Client: The target is a carboxypeptidase regulatory-like domain-containing protein from Bacteroidota.

Target sequence: MKNMKMTVLALGVMTAGLFAFKGLETGSIKGTVTPADGAVKAWALSATDTLKADIMNGAFEIVNVKPGDYRLIIEAKAPYKSTAKDGVSVKDAQPTDVGEIKLDQ

Starting minibinder: NKEERDMAIVKKLVKLAKKVFKKVKKKGDKKVVQEAFIKIEAYARKVFKKNGVSKKAQKIFFTILDDLFIDTLNAINAQ

Predicted complex (target, then binder):
Amino acid sequence: MKNMKMTVLALGVMTAGLFAFKGLETGSIKGTVTPADGAVKAWALSATDTLKADIMNGAFEIVNVKPGDYRLIIEAKAPYKSTAKDGVSVKDAQPTDVGEIKLDQ
Amino acid sequence: NKEERDMAIVKKLVKLAKKVFKKVKKKGDKKVVQEAFIKIEAYARKVFKKNGVSKKAQKIFFTILDDLFIDTLNAINAQ
């Protein structure tokens, strides 16, 4: 049994655990689109970050979102138009629900 | 002055972004459009950091870039 291997694993676990605690300090952006099959991806865009999530059955949740102000882009599929929602504010460790986004053609 | 220099950088990046999105729009592949969007953002962030571009000027660029992305996706959907 290699003592150095066990020591490296312990350090790795502590580092990964610290990183995971920082992840718990972030929020999320969630919402729905109508019709449920009209969009494929949601993008959250700030001055420093670009984040995305797939839209599944009309629902999305973009996770690990740092506190700040975001622009949300909904990437639609034909015949619907992609659209944006400004002024999405994210607070620490809380989901921000943007509600229902109705797609236009 | 610095404001004029920052806006000159923004204008050059907008011109590049417009050329790229025009080209990828012709391909009609939204995955290529998504990849172009990510790459232009990364390049612009590096240019802004290297040149110390103000946050105000950066915001102008990213707003235009987001609109180009949305317009390109919508143009492909309309085909």

Consultant: Every structure here is a model of the binder with its target, and every outcome is a prediction rather than a measurement.

Client: Where does the binder's arginine 45 to tyrosine variant stand relative to the starting sequence?

Consultant: Far behind in predicted binding. Arg45, on helix 2, hydrogen-bonds to the backbone of target Ala47 and rests against Thr48 in the same loop. With tyrosine, the binder has no reliable modelled placement. A rigid ring probably cannot replace arginine's long, flexible reach to that backbone. The start remains the parent sequence, on which further edits are made.

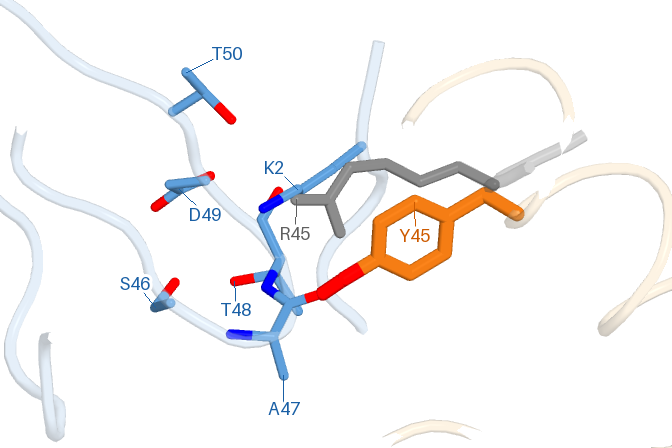
Arginine 45 to tyrosine near target Ala47 and Thr48, with the old side chain gray, the new one orange and target residues blue. Throughout, dashed lines are the polar contacts of just the one model drawn; a bond that most other predictions lack is treated as absent in the text.

Client: Before I order asparagine 77 to serine, does it hurt binding?

Consultant: Yes, predicted binding suffers. Asn77, on binder helix 3, hydrogen-bonds to the backbones of target Ala76 and Tyr80 and lies against Lys77 and Ala78. The serine variant's pose is uncertain, but its shorter side chain may be unable to bridge this loop as the amide does.

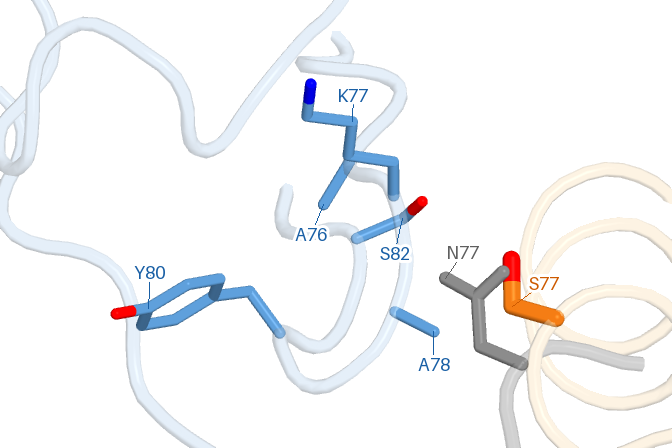
Asparagine 77 to serine, with target Ala76, Lys77, Ala78 and Tyr80.

Client: Is aspartate 67 to isoleucine harmful or helpful to the complex?

Consultant: Very harmful, by prediction. Asp67, on binder helix 3, forms a salt bridge with target Arg71. No dependable pose emerges for isoleucine, so I can only infer that trading a negative charge for a branched hydrocarbon is costly beside that arginine.

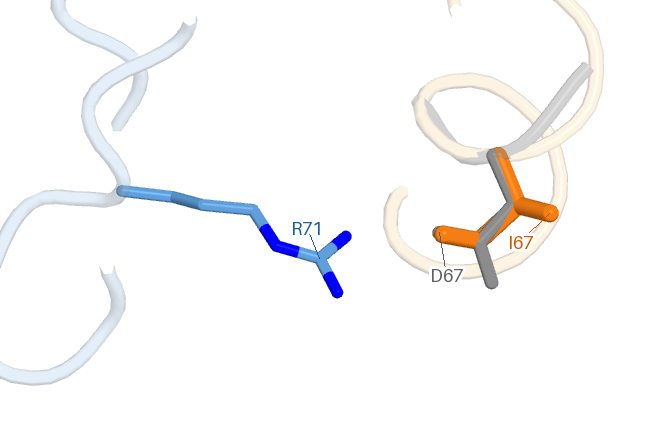
Aspartate 67 to isoleucine, overlaid on the parent sequence's pose beside target Arg71.

Client: Is asparagine 77 to tyrosine tolerated without loss of affinity?

Consultant: No, predicted affinity falls sharply, and the variant cannot be placed with confidence. Tyrosine may be too bulky to sit where asparagine bonds to the backbones of target Ala76 and Tyr80. Together with serine, this suggests the loop suits the amide's particular size and bonding geometry.

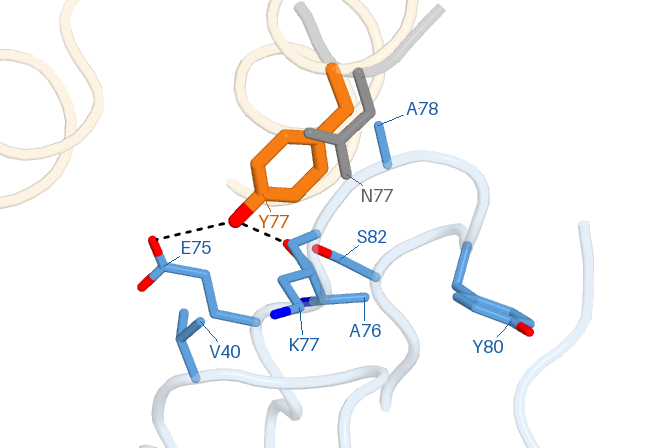
Asparagine 77 to tyrosine, with target Ala76, Lys77, Ala78 and Tyr80.

Client: What does lysine 30 to histidine do to binding?

Consultant: It greatly strengthens predicted binding. Lys30, on binder helix 2, hydrogen-bonds to the backbone of target Ala76. Histidine instead hydrogen-bonds to Glu75, on a target strand, and packs against it. A compact ring that does both may hold this spot better than a flexible lysine. His30 joins the parent sequence.

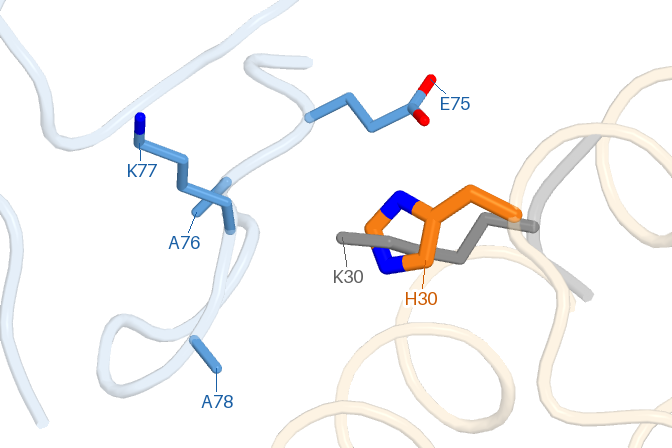
Lysine 30 to histidine, with target Glu75 and Ala76.

Client: Is phenylalanine 69 to lysine deleterious to binding?

Consultant: Yes, severely so in the prediction. Phe69, on binder helix 3, nestles against target Trp43 and Ile73, a hydrophobic patch on the strands. The lysine variant yields no trustworthy pose. It probably gives up aromatic packing while putting a charge on a nonpolar surface, and Phe69 stays.

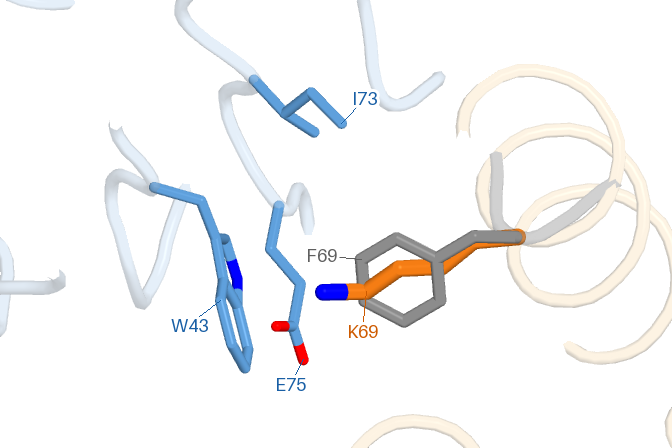
Phenylalanine 69 to lysine, overlaid on the parent sequence's pose near target Trp43, Ile73 and Glu75.

Client: Where does the aspartate 66 to glycine variant stand relative to the parent sequence?

Consultant: Ahead in predicted binding. Asp66, on binder helix 3, lies against target Arg71 and Ile73 and forms a salt bridge with the arginine. Glycine only grazes those two and target Leu45, but the backbone of binder Thr63 regains a hydrogen bond to Arg71 seen in the starting complex. Removing the side chain may let the helix settle better, outweighing the salt bridge. Gly66 is carried forward.

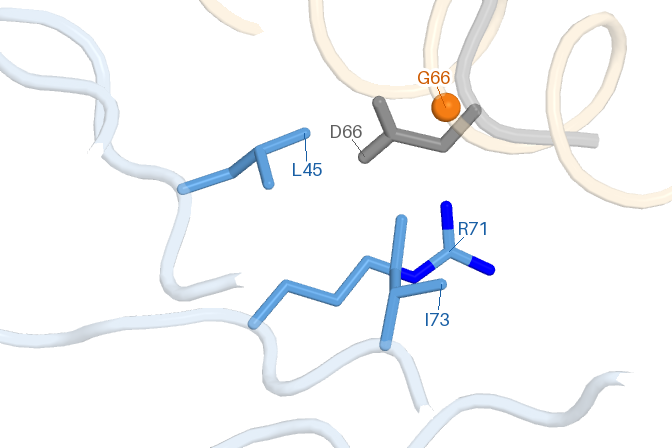
Aspartate 66 to glycine, with target Leu45, Arg71 and Ile73.

Client: Before I put glycine 66 to methionine on the order sheet, does it hurt binding?

Consultant: Yes, predicted binding suffers badly. Methionine presses against target Leu45, Arg71 and Ile73, which glycine hardly reaches. However, binder Phe62 loses its contact with target Ala47, and binder Thr63 loses its backbone bond to Arg71. Bulk here seems to prop the helix away from the target, which also fits glycine's advantage over aspartate.

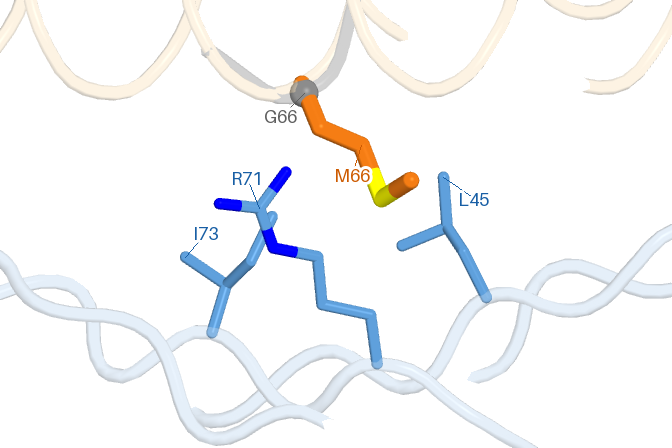
Glycine 66 to methionine, with target Leu45, Arg71 and Ile73.

Client: Is aspartate 67 to tyrosine helpful or harmful?

Consultant: Harmful to modelled binding. The salt bridge to target Arg71 gives way to packing by the tyrosine, and binder Thr63 also comes to rest against that arginine. The added contact apparently does not repay the lost charge, so Asp67 stays.

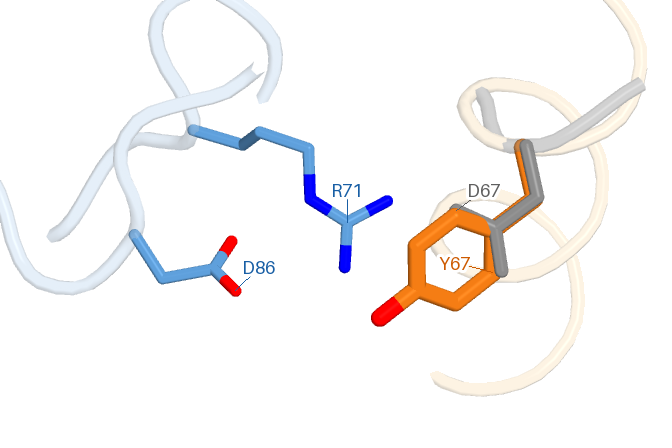
Aspartate 67 to tyrosine, with target Arg71 and Asp86.

Client: Is glutamine 34 to asparagine tolerated without loss of affinity?

Consultant: Yes, and predicted affinity even improves. Gln34, on binder helix 2, contacts target Lys41, Trp43 and Glu75 and hydrogen-bonds to the glutamate. Asparagine keeps that bond and the Trp43 contact while shedding the other packing. The shorter amide may lose less freedom on binding, though the contacts alone do not explain the gain. Asn34 enters the parent sequence.

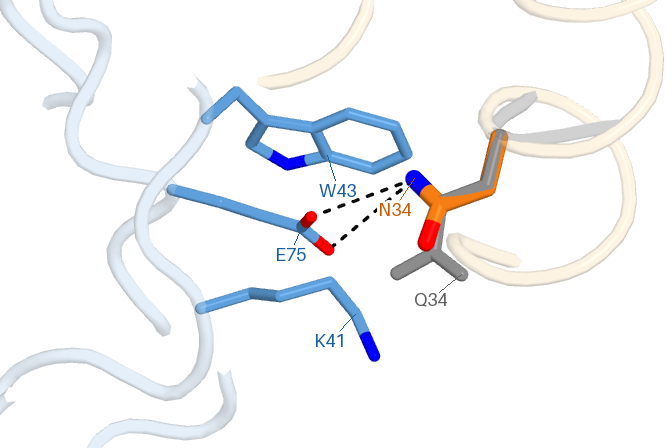
Glutamine 34 to asparagine, with target Lys41, Trp43 and Glu75.

Client: What does glutamate 41 to alanine do to binding?

Consultant: It strengthens computed binding. Glu41, on binder helix 2, touches and hydrogen-bonds to target Thr50. Alanine scarcely reaches the threonine, but binder Phe37 now packs against it. Perhaps the hydrogen bond does not cover the cost of partly burying a charge, or the small side chain makes room for the ring. Ala41 is kept.

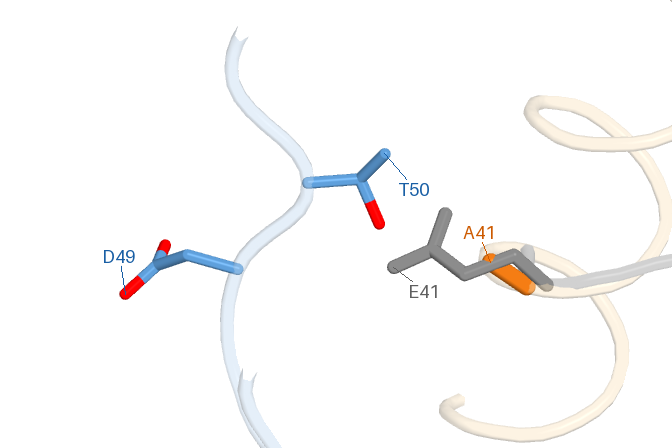
Glutamate 41 to alanine, with target Asp49 and Thr50.

Client: Is asparagine 34 to aspartate deleterious?

Consultant: No, it is predicted to be about neutral. Aspartate keeps the contact with target Trp43, but replaces the hydrogen bond to target Glu75 with a negative charge close to that acid. Like charges normally repel, so the contacts leave this tolerance unexplained. The parent sequence retains Asn34.

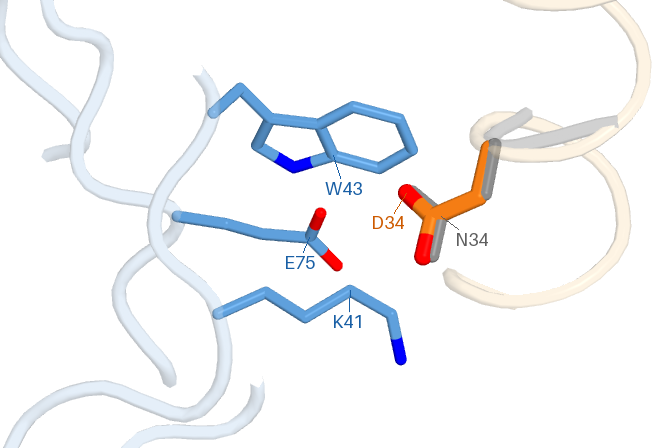
Asparagine 34 to aspartate, with target Lys41, Trp43 and Glu75.

Client: Where does the histidine 30 to arginine variant stand against the parent sequence?

Consultant: Roughly level in predicted binding. Arginine still lies against target Glu75, swaps the hydrogen bond for a salt bridge and also reaches target Val40. Elsewhere, binder Ile70 gains contact with target Ala84, while binder Asn77 loses its bond to the backbone of target Tyr80. These changes may cancel, and His30 stays.

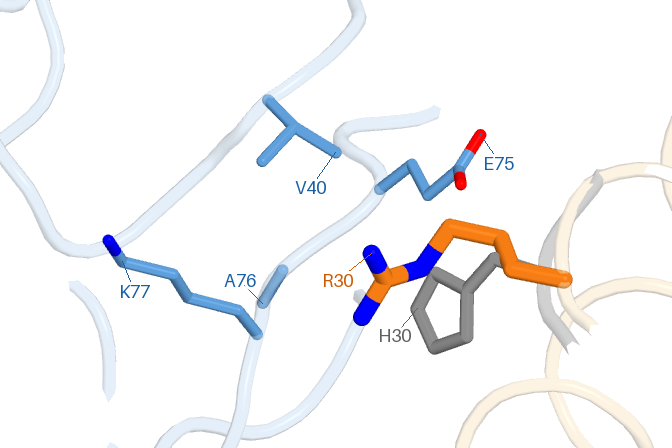
Histidine 30 to arginine, with target Val40 and Glu75.

Client: Before I order glutamine 58 to isoleucine, does it hurt binding?

Consultant: No, it is expected to be essentially neutral. Gln58, on binder helix 3, just brushes target Ala47. Isoleucine makes fuller contact, and binder Phe62 picks up target Leu45. This extra packing seems to add little, and the edit is not carried forward.

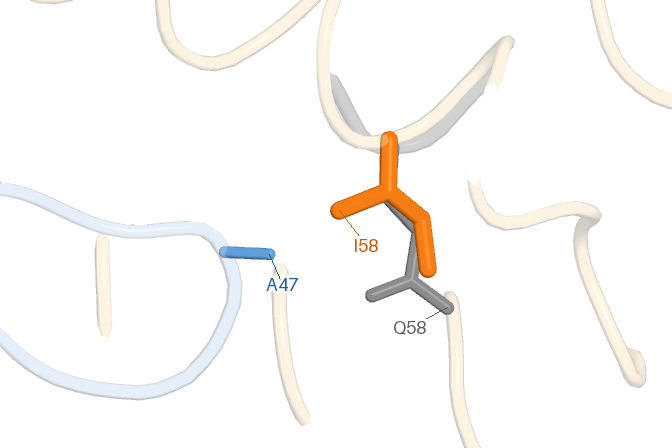
Glutamine 58 to isoleucine, with target Ala47.

Client: Is isoleucine 38 to glutamate harmful or helpful to the complex?

Consultant: Neither; the prediction is roughly neutral. Ile38, on binder helix 2, leans on target Trp43. Glutamate preserves that contact and adds a salt bridge to target Lys52. The cost of drawing the charges out of water may offset their attraction. Ile38 remains.

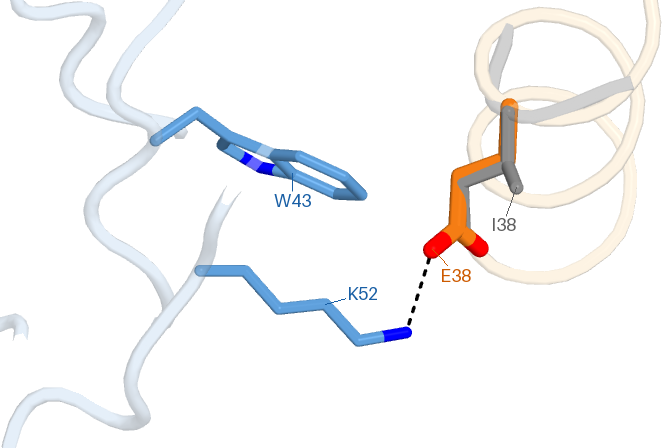
Isoleucine 38 to glutamate, with target Trp43 and Lys52.

Client: Is aspartate 67 to glutamate tolerated without loss of affinity?

Consultant: Yes, with predicted affinity about unchanged. Glutamate makes only slight contact with target Arg71, and the salt bridge is gone. Since uncharged isoleucine and tyrosine both fare worse than aspartate, negative charge near the arginine may matter more than an exact pairing. The parent sequence keeps Asp67.

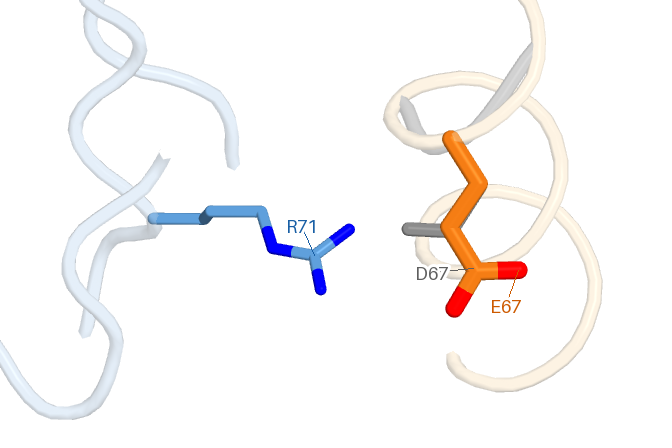
Aspartate 67 to glutamate, with target Arg71.

Client: What does leucine 73 to tyrosine do to binding?

Consultant: It greatly weakens predicted binding. Leu73, on binder helix 3, sits against target Glu75 and Ser82. Tyrosine leaves Ser82 and hydrogen-bonds to Glu75, while binder His30 loses both its bond and its packing there. Binder Asn77 also loses its packing against target Lys77. New contacts from binder Phe62, Ile70 and Asn74, to target Leu45, Ala84 and Ser82 respectively, do not compensate. The larger ring probably displaces histidine from a valuable interaction.

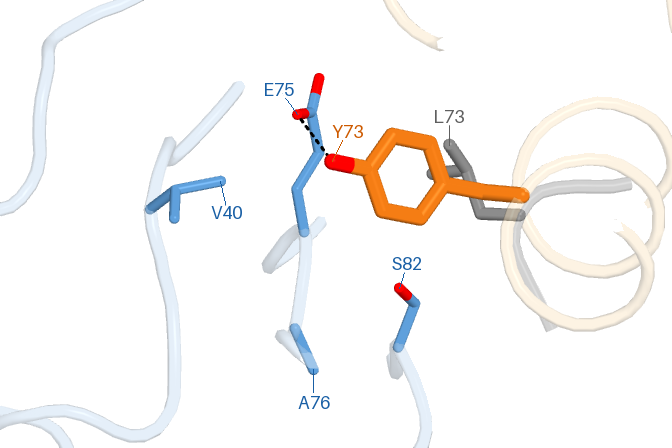
Leucine 73 to tyrosine, with target Glu75 and Ser82.

Client: Which variant ranks best overall?

Consultant: The one combining lysine 30 to histidine, glutamine 34 to asparagine, glutamate 41 to alanine and aspartate 66 to glycine. Its predicted binding is far better than the start's, and its interface is modelled with confidence.

Its sequence: NKEERDMAIVKKLVKLAKKVFKKVKKKGDHKVVNEAFIKIAAYARKVFKKNGVSKKAQKIFFTILGDLFIDTLNAINAQ

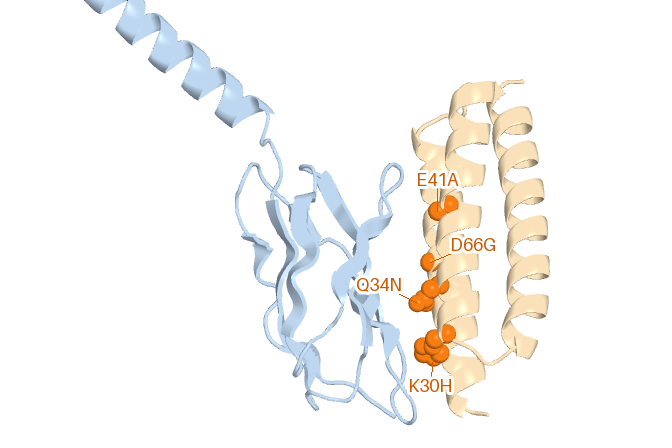
The whole final complex, with the target pale blue, the binder pale orange and side chains that differ from the start as orange spheres.

Client: What does this target want from a binder?

Consultant: The predictions favor hydrophobic cover for the target's strands, with binder Phe37 on Trp43, Leu45 and Thr50, binder Phe69 on Trp43 and Ile73, and binder Ile70 on Ile73. Around this patch, they favor polar groups that bond to the backbone of the target's loops: binder Arg45 to Ser46 through Asp49, binder Asn74 to Ser82, and binder Asn77 to Ala76 and Tyr80. The roles of Phe37, Ile70 and Asn74 rest on modelled contacts alone, since no variant changes them.

Near target Glu75, the predictions prefer histidine or arginine at binder position 30, a short polar residue at 34 and leucine at 73. Near target Arg71, they prefer an acid at binder position 67 and glycine at 66, and opposite target Thr50, alanine at 41. Binder positions 38 and 58 show some latitude.

They disfavor tyrosine at binder positions 45, 73 and 77, serine at 77, lysine at 69, bulk at 66 and loss of the negative charge at 67. Added contacts do not reliably improve predicted binding, especially when they cost a neighboring residue its own.